# A nanobody against a helical face of biotin ligase

The surface covered by this nanobody lay on the biotin--[acetyl-CoA-carboxylase] ligase of Flavobacteriales, where two helical segments and their adjoining loops formed a hydrophobic patch with a polar, partly charged rim. Structures and outcomes alike came from computer prediction, and none was measured at the bench.

Target sequence: MKLIKLNAIDSTNEYIKKNRDFFSKKELCVITFNQTEGKGQRGNTWVSEPGSNLCISLYFSDLNINIKDLFNINMLVSLNIIDILDSLFIKNLKIKWPNDILAENKKISGILIETFSKNKMIKDIIIGIGINVNQIDFNDLMNANSMSLIMNKKYDLNILYQLFLEKFKSFSNELKNINSSETKLNYLNYLFGMNSIKKFEVNNLVFDAKISGVNKKGELILDIDGIIKEFNNQEIKLIY

Starting nanobody: EVQLVESGGGLVQAGGSLRLSCVASGINLDDYVMAWYRQPPGNERDWVATIIGDTTYEADSVKGRFTVSRDNAKNTLYLQMNSLEPEDTATYYCWDFALGIWGQGTLVTVSS

The predicted pose of the binder on its target:
């Protein structure tokens, strides 16, 4: 896997997108410690203090994955991040569906997966990962956390990105050889609020529902007073 | 209790070779991300090399000259230093990334 380290960039995902045709048939990793225009899901932004955090974009080409299996990518990425953080003794790790990693019930990482498809087959993917590492002041973001806040120590970002490179170097093979049922069971074991009642918002309407899991499409399965409903990430927001 | 103990430092002529050792106790090295750092006289600590599983990473200034390895049976991390230059003069430290634990350091002096 080729490594590109940028001193500063507006977005590592956008950097790959702009240069994607040049990188065709390659696997690469783009990192920065200073991302100024980070992107999140649904037009949200990723807030990052320069030099304190790690922003990673992973590019994989020559894929042939049915678009209906897109959530397998999300589950594997989420579990790989969990494995890295767990290896560093960061406790109480959860996945907040669909794209957030929590530690101590606060967001420590965000995921942005972008795909390029032809005829319902995913050919290329860009996996954006933001990790809150050494940042300790999140201003008014009450639900943000960092590795340093949790562990009361500072991390070397140069070693941390090497750990991510190592973990993701065989990601294409993991995805090709995925056991979807086993992966889903592991994902559900980390799912924030699994089998518990949480608050949700749909079209500005707030309600309580029990999280019952995720389906094969990656839609959230809710039990609303005994009635099972499934929601995609464009329809619903978990309020925590 | 976790301890990291470096050894193998000393005085060596430019162009020479030296092998540093870091013996760990209280942890199993094969489960951890381990690194070598060095602190030149009057300067800050600089990253030298990292080992993750069987994969190694080296700083550009030492690539091709230094090799990091480990012997899991002896619970020991190694730094093989070849083609030594006076600029390699430093105190060398073994470091555990997950726990943030440093060894006491071992001094390497490269004479011209």
């Amino acid at each position: 896997m080729k490594l590109i380290k940028l001193n500063a960039i507006d977005s590592t995902n956008e950097y790959i997108k702009k240069n994607r045709d040049f990188f065709s048939k390659k696997e690469l990793c783009v990192i920065t410690f200073n991302q100024t225009e980070g992107k999140g899901q649904r037009g949200n932004t990723w807030v990052s203090e320069p030099g304190s955090n790690l922003c990673i974009s992973l590019y994989f080409s020559d894929l042939n994955i049915n678009i209906k299996d897109l959530f397998n990518i999300n589950m594997l990425v989420s579990l790989n991040i969990i494995d890295i953080l767990d290896s560093l003794f960061i406790k109480n790790l959860k996945i907040k569906w669909p794209n957030d990693i929590l530690a101590e019930n606060k967001k420590i990482s965000g995921i942005l997966i972008e795909t390029f498809s032809k005829n319902k087959m995913i050919k290329d993917i860009i996996i954006g990962i933001g990790i809150n590492v050494n940042q300790i002041d999140f201003n008014d973001l009450m639900n943000a956390n960092s590795m340093s806040l949790i562990m009361n120590k500072k991390y070397d970002l140069n070693i941390l990105y090497q750990l991510f490179l190592e973990k993701f170097k065989s990601f294409s093979n993991e995805l090709k050889n995925i056991n979807s049922s086993e992966t889903k069971l592991n994902y559900l074991n980390y799912l924030f609020g699994m089998n518990s009642i949480k608050k949700f918002e749909v079209n500005n309407l707030v309600f309580d529902a029990k999280i019952s899991g995720v389906n094969k499409k990656g839609e959230l399965i809710l039990d609303i007073d005994g009635i099972i409903k499934e929601f995609n990430n464009q329809e619903i927001k978990l309020i925590y | 209790e976790v301890q990291l103990v470096e050894s193998g430092g000393g005085l060596v002529q430019a162009g020479g070779s030296l092998r540093l050792s870091c013996v760990a106790s209280g942890i199993n090295l094969d489960d951890y991300v381990m690194a070598w750092y060095r602190q030149p006289p009057g300067n800050e600590r600089d990253w030298v090399a990292t080992i993750i599983g069987d994969t190694t990473y080296e700083a550009d200034s030492v690539k091709g000259r230094f090799t990091v390895s480990r012997d899991n049976a002896k619970n020991t991390l190694y730094l093989q230093m070849n083609s030594l230059e006076p600029e390699d003069t430093a105190t060398y430290y073994c470091w555990d990334f997950a726990l943030g634990i440093w060894g006491q350091g071992t001094l390497v002096t490269v004479s011209s």

At the start, the binder's framework residues Y37 and W47 and its CDR3 residues W95 and F97 gathered around target I159. CDR3 continued across target L88 and F89, while CDR2 lay along the helix bearing target Q162, L163, E166 and K169. Every mutation was in the binder, and each variant was compared with its parent, the best design up to that point.

## I52->W

The CDR2 mutation I52->W was predicted to bind more weakly and was dropped. Isoleucine had rested against target Q162, L163 and E166, whereas the tryptophan variant could not be placed reliably. The indole may have been too large to fit against the helix.

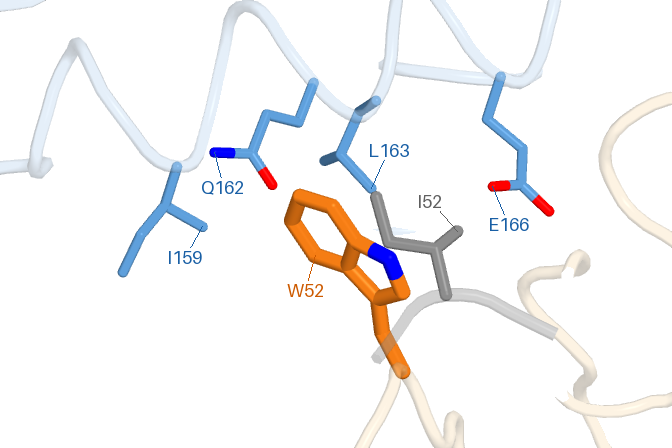
I52->W is shown with target I159, Q162, L163 and E166, with the old side chain gray, the new one orange and target residues blue. Here and below, any dashes link polar atoms that lie close in one sampled model; the text goes by what most predictions agree on, which may be fewer bonds.

## Y32->H and T55->S

Together, Y32->H and T55->S scored above the parent and were carried forward. Position 32, in CDR1, made no persistent target contact with either side chain. In CDR2, T55 had hydrogen-bonded to target E166 and K169; serine kept the E166 bond and packed against that residue, but lost K169. Removing a methyl may have eased the fit, although neither mutation was tested alone.

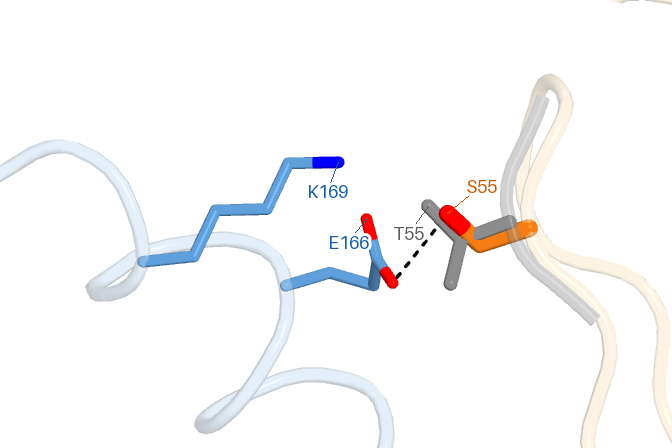
T55->S is shown beside target E166 and K169.

## F97->Y and A98->T

The CDR3 pair F97->Y and A98->T was predicted to stabilize the complex and entered the parent. Tyrosine preserved the ring's contacts with target L88, Y155 and I159, exchanged L160 for D156 and L163, and added a hydrogen bond to the D156 backbone. T98 gave up target L88 but retained F89 and a main-chain bond to K153, which the backbone of binder L99 now also bonded. Tyrosine plausibly suited a greasy site with a polar edge, though its share of the gain was not isolated.

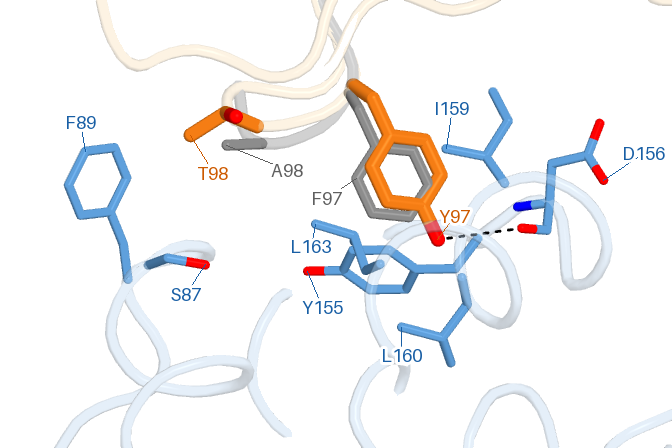
F97->Y and A98->T appear among target S87, F89, Y155, D156, I159, L160 and L163.

## G53->N and T98->N

Combining G53->N with T98->N was predicted to be severely damaging, so the parent stood. Neither glycine nor asparagine at CDR2 position 53 engaged the target steadily. N98 bonded to the backbone of target S87, but its packing on F89 disappeared, as did the bonds from binder positions 98 and 99 to target K153.

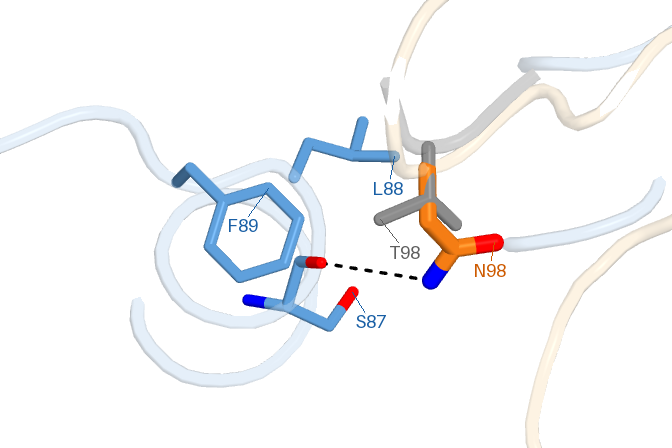
T98->N is drawn with target S87, L88 and F89.

## T98->N

Alone, T98->N was predicted to be tolerated, scoring about level with the parent, and was not kept. Asparagine traded the bond to target K153 for one to the S87 backbone while staying against F89, which binder H32 now touched too. The preceding loss therefore seemed to involve G53->N, by itself or in combination.

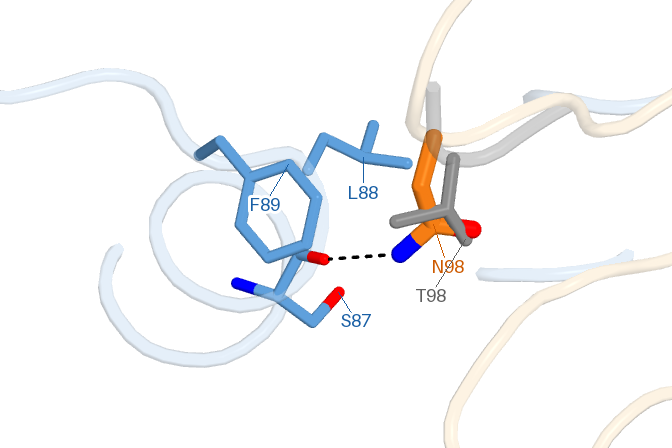
The single mutation T98->N is shown near target S87, L88 and F89.

## D31->L, G53->N and Y57->F

The variant carrying D31->L, G53->N and Y57->F was predicted to bind more tightly and became the parent. Position 31 in CDR1 had no lasting contact before or after. In CDR2, F57 lost the tyrosine's hydrogen bond to target E166, stayed on Q162 and reached L165, a natural partner for a nonpolar ring. Binder S55 went from bonding E166 to simply packing on it, and N53 now did both. Asparagine apparently took over as the glutamate's partner in this setting, but the three mutations shared the credit.

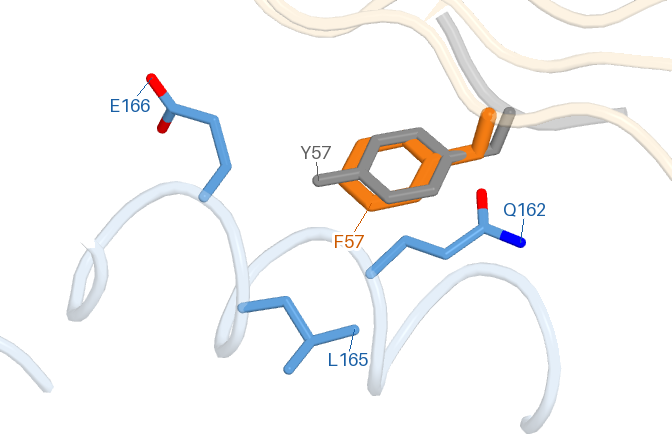
Y57->F is shown against target Q162, L165 and E166.

## I52->K and N53->I

I52->K with N53->I scored far below the parent and was discarded. No dependable binding geometry emerged. The pair put a charge where isoleucine had met target Q162, L163 and E166, and removed the amide that bonded E166; either change could have been responsible.

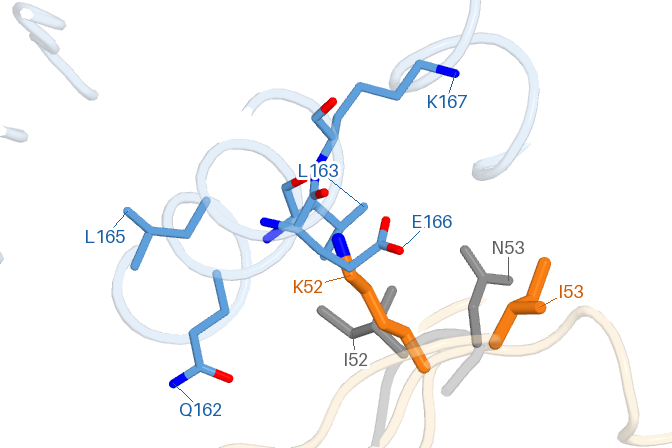
I52->K and N53->I are overlaid on the parent's pose, with target Q162, L163, L165, E166 and K167.

## D30->S

In CDR1, D30->S was expected to help and was retained. It removed a negative charge, but neither side chain held a steady contact with the target, so the contacts did not explain the gain.

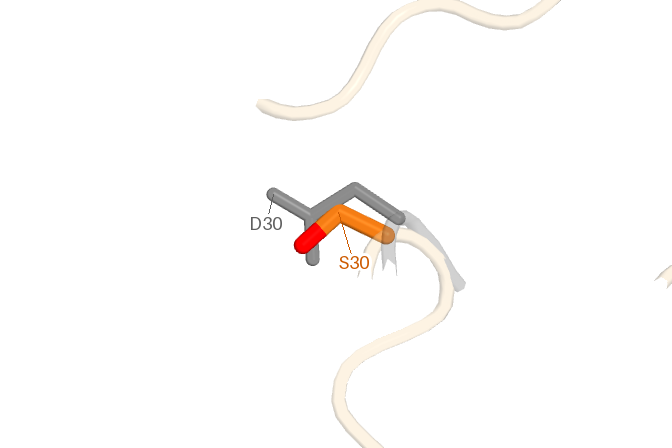
D30->S is shown with no target residue near enough to draw.

## T98->N alongside S30, L31, N53 and F57

Introduced into this parent, T98->N was predicted to be advantageous and was adopted. Asparagine again exchanged the bond to target K153 for the S87 backbone, now touching L88 as well as F89. The main chain of binder Y97 replaced that of L99 as a partner for K153. Y97 also left target L163 to pack on L160 and bond to its backbone, while binder N53 lost its packing on E166. A previously neutral mutation may have paid off because CDR3 could now reach S87 without releasing K153.

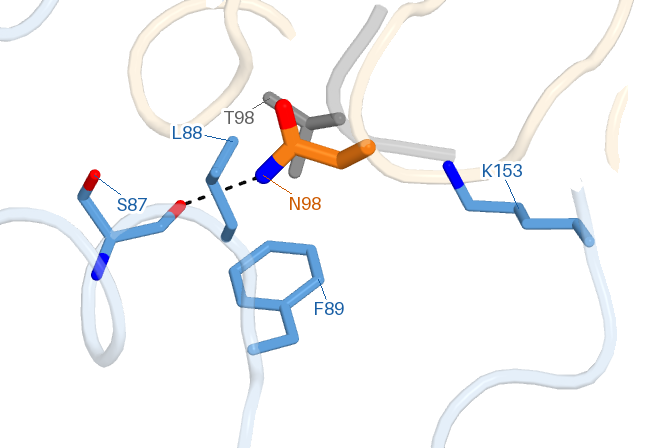
T98->N appears with target S87, L88, F89 and K153.

## T50->H and N98->H

T50->H plus N98->H was predicted to destabilize the complex greatly and was set aside. In the parent, T50 in CDR2 had hydrogen-bonded to target Q162, and N98 to the S87 backbone. With both histidines, the nanobody's placement became uncertain. The rings may have crowded sites that suited smaller polar groups.

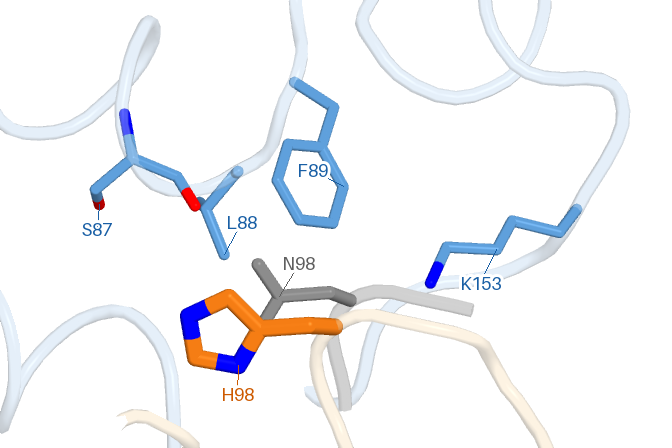
N98->H is drawn beside target S87, L88, F89 and K153.

## F57->W and N98->H

F57->W and N98->H together were expected to hurt badly, leaving the parent unchanged. Phenylalanine had spanned target Q162, L165 and E166, but tryptophan touched only Q162. H98 kept the S87 backbone bond and packed on S87 and F89, losing L88. Binder Y97 lost its bond to target K153 and regained L163, while binder S55 switched from packing on E166 to bonding it. Both larger side chains seemed to fit less well, though their costs could not be separated.

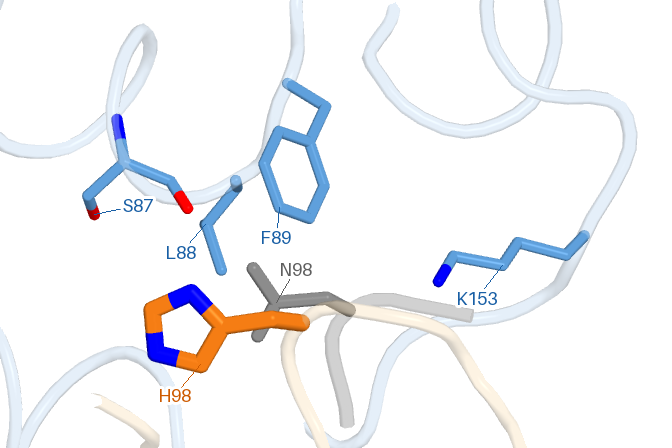
N98->H in this variant is shown with target S87, L88, F89 and K153.

## T50->Y and F57->L

With T50->Y and F57->L, the nanobody was predicted to bind far more weakly, and neither mutation was kept. There was no trustworthy complex to inspect. Tyrosine may have been too long to reproduce threonine's bond to target Q162, and leucine may have covered Q162, L165 and E166 less well than a flat ring.

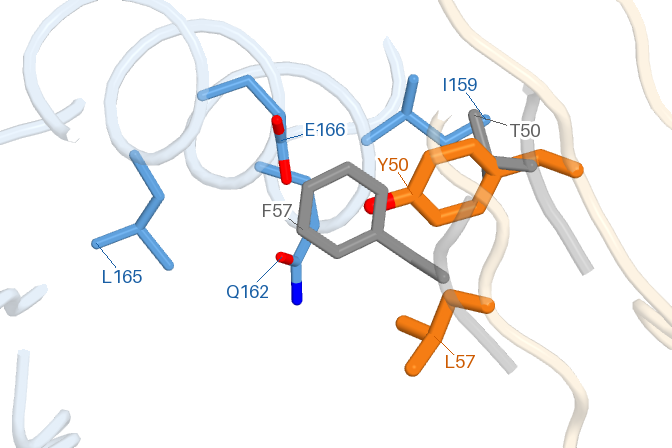
F57->L and T50->Y appear with target I159, Q162, L165 and E166.

## I52->R

The single mutation I52->R scored far below the parent and was rejected. Isoleucine's packing on target Q162, L163 and E166 gave way to no convincing arrangement. Although E166 offered a possible salt bridge, the site apparently preferred a compact hydrophobic group, consistent with the tryptophan and lysine variants.

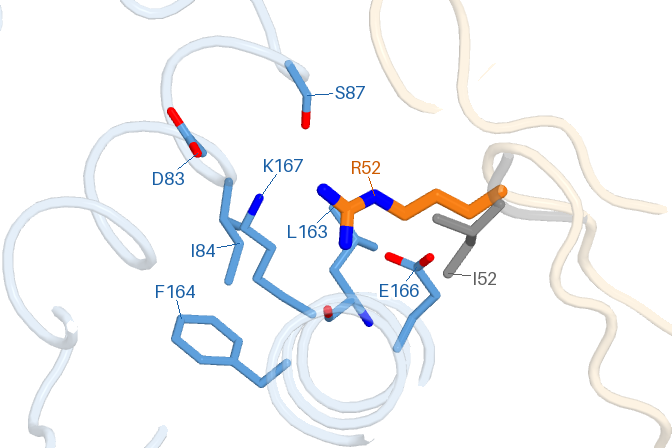
I52->R is superimposed on the parent's pose, among target D83, I84, S87, L163, F164, E166 and K167.

## T50->F, F57->Y and N98->D

The combination of T50->F, F57->Y and N98->D was predicted to be highly damaging and was not taken forward. Its orientation on the target was unresolved. The mutations removed the hydroxyl that bonded target Q162, added one near L165, and replaced the amide that bonded the S87 backbone with a carboxylate. Losing those hydrogen-bond donors was a plausible but untested cause.

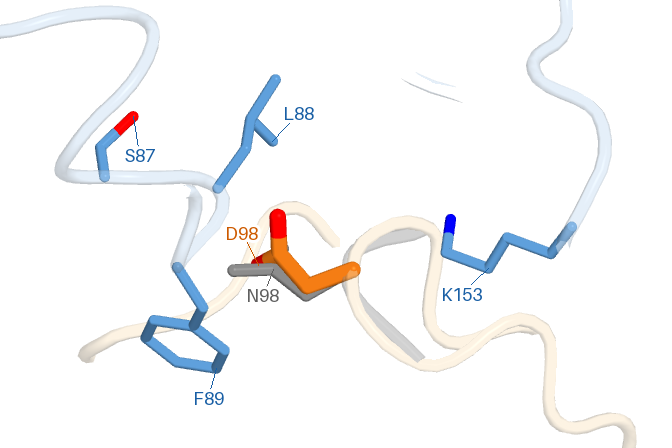
N98->D is laid onto the parent's pose, with target S87, L88, F89 and K153.

## The final design and the target's preferences

The best design came from adding T98->N to the parent that already held D30->S, D31->L, Y32->H, G53->N, T55->S, Y57->F and F97->Y. It scored far above the starting nanobody, and its interface was predicted with confidence.

Final nanobody: EVQLVESGGGLVQAGGSLRLSCVASGINLSLHVMAWYRQPPGNERDWVATIINDSTFEADSVKGRFTVSRDNAKNTLYLQMNSLEPEDTATYYCWDYNLGIWGQGTLVTVSS

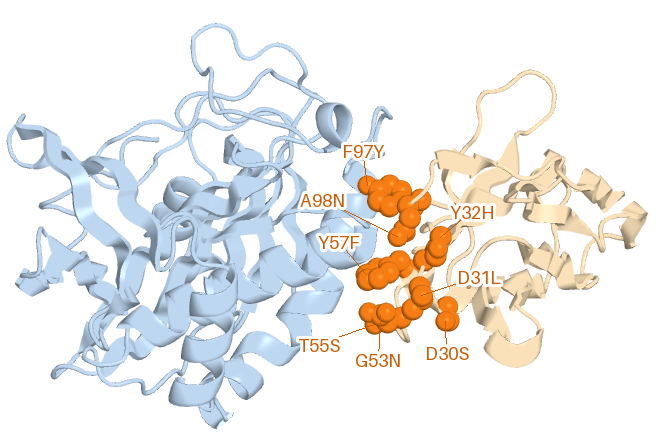
The whole final complex shows the target in pale blue, the binder in pale orange and the side chains changed from the start as orange spheres.

The predictions favored an aromatic core, with binder Y37, W47, W95 and Y97 around target I159, and Y97 also bonding to the target backbone. Beside it, they favored compact hydrophobic residues, binder V33 and I52, against target L163. At the rim, the preferred design used small polar side chains: binder T50 for target Q162, S55 for E166 and K169, and N98 for the S87 backbone. Binder F57 covered target L165, and binder H32 met F89.

The predictions argued against large or positively charged residues at binder position 52. Every variant with a ring at 50, tryptophan or leucine at 57, or histidine or aspartate at 98 also scored far lower, although those mutations never came alone. Asparagine at 53 and 98 was favored only in some backgrounds, so a mutation that was dropped once could merit another test after the parent changed.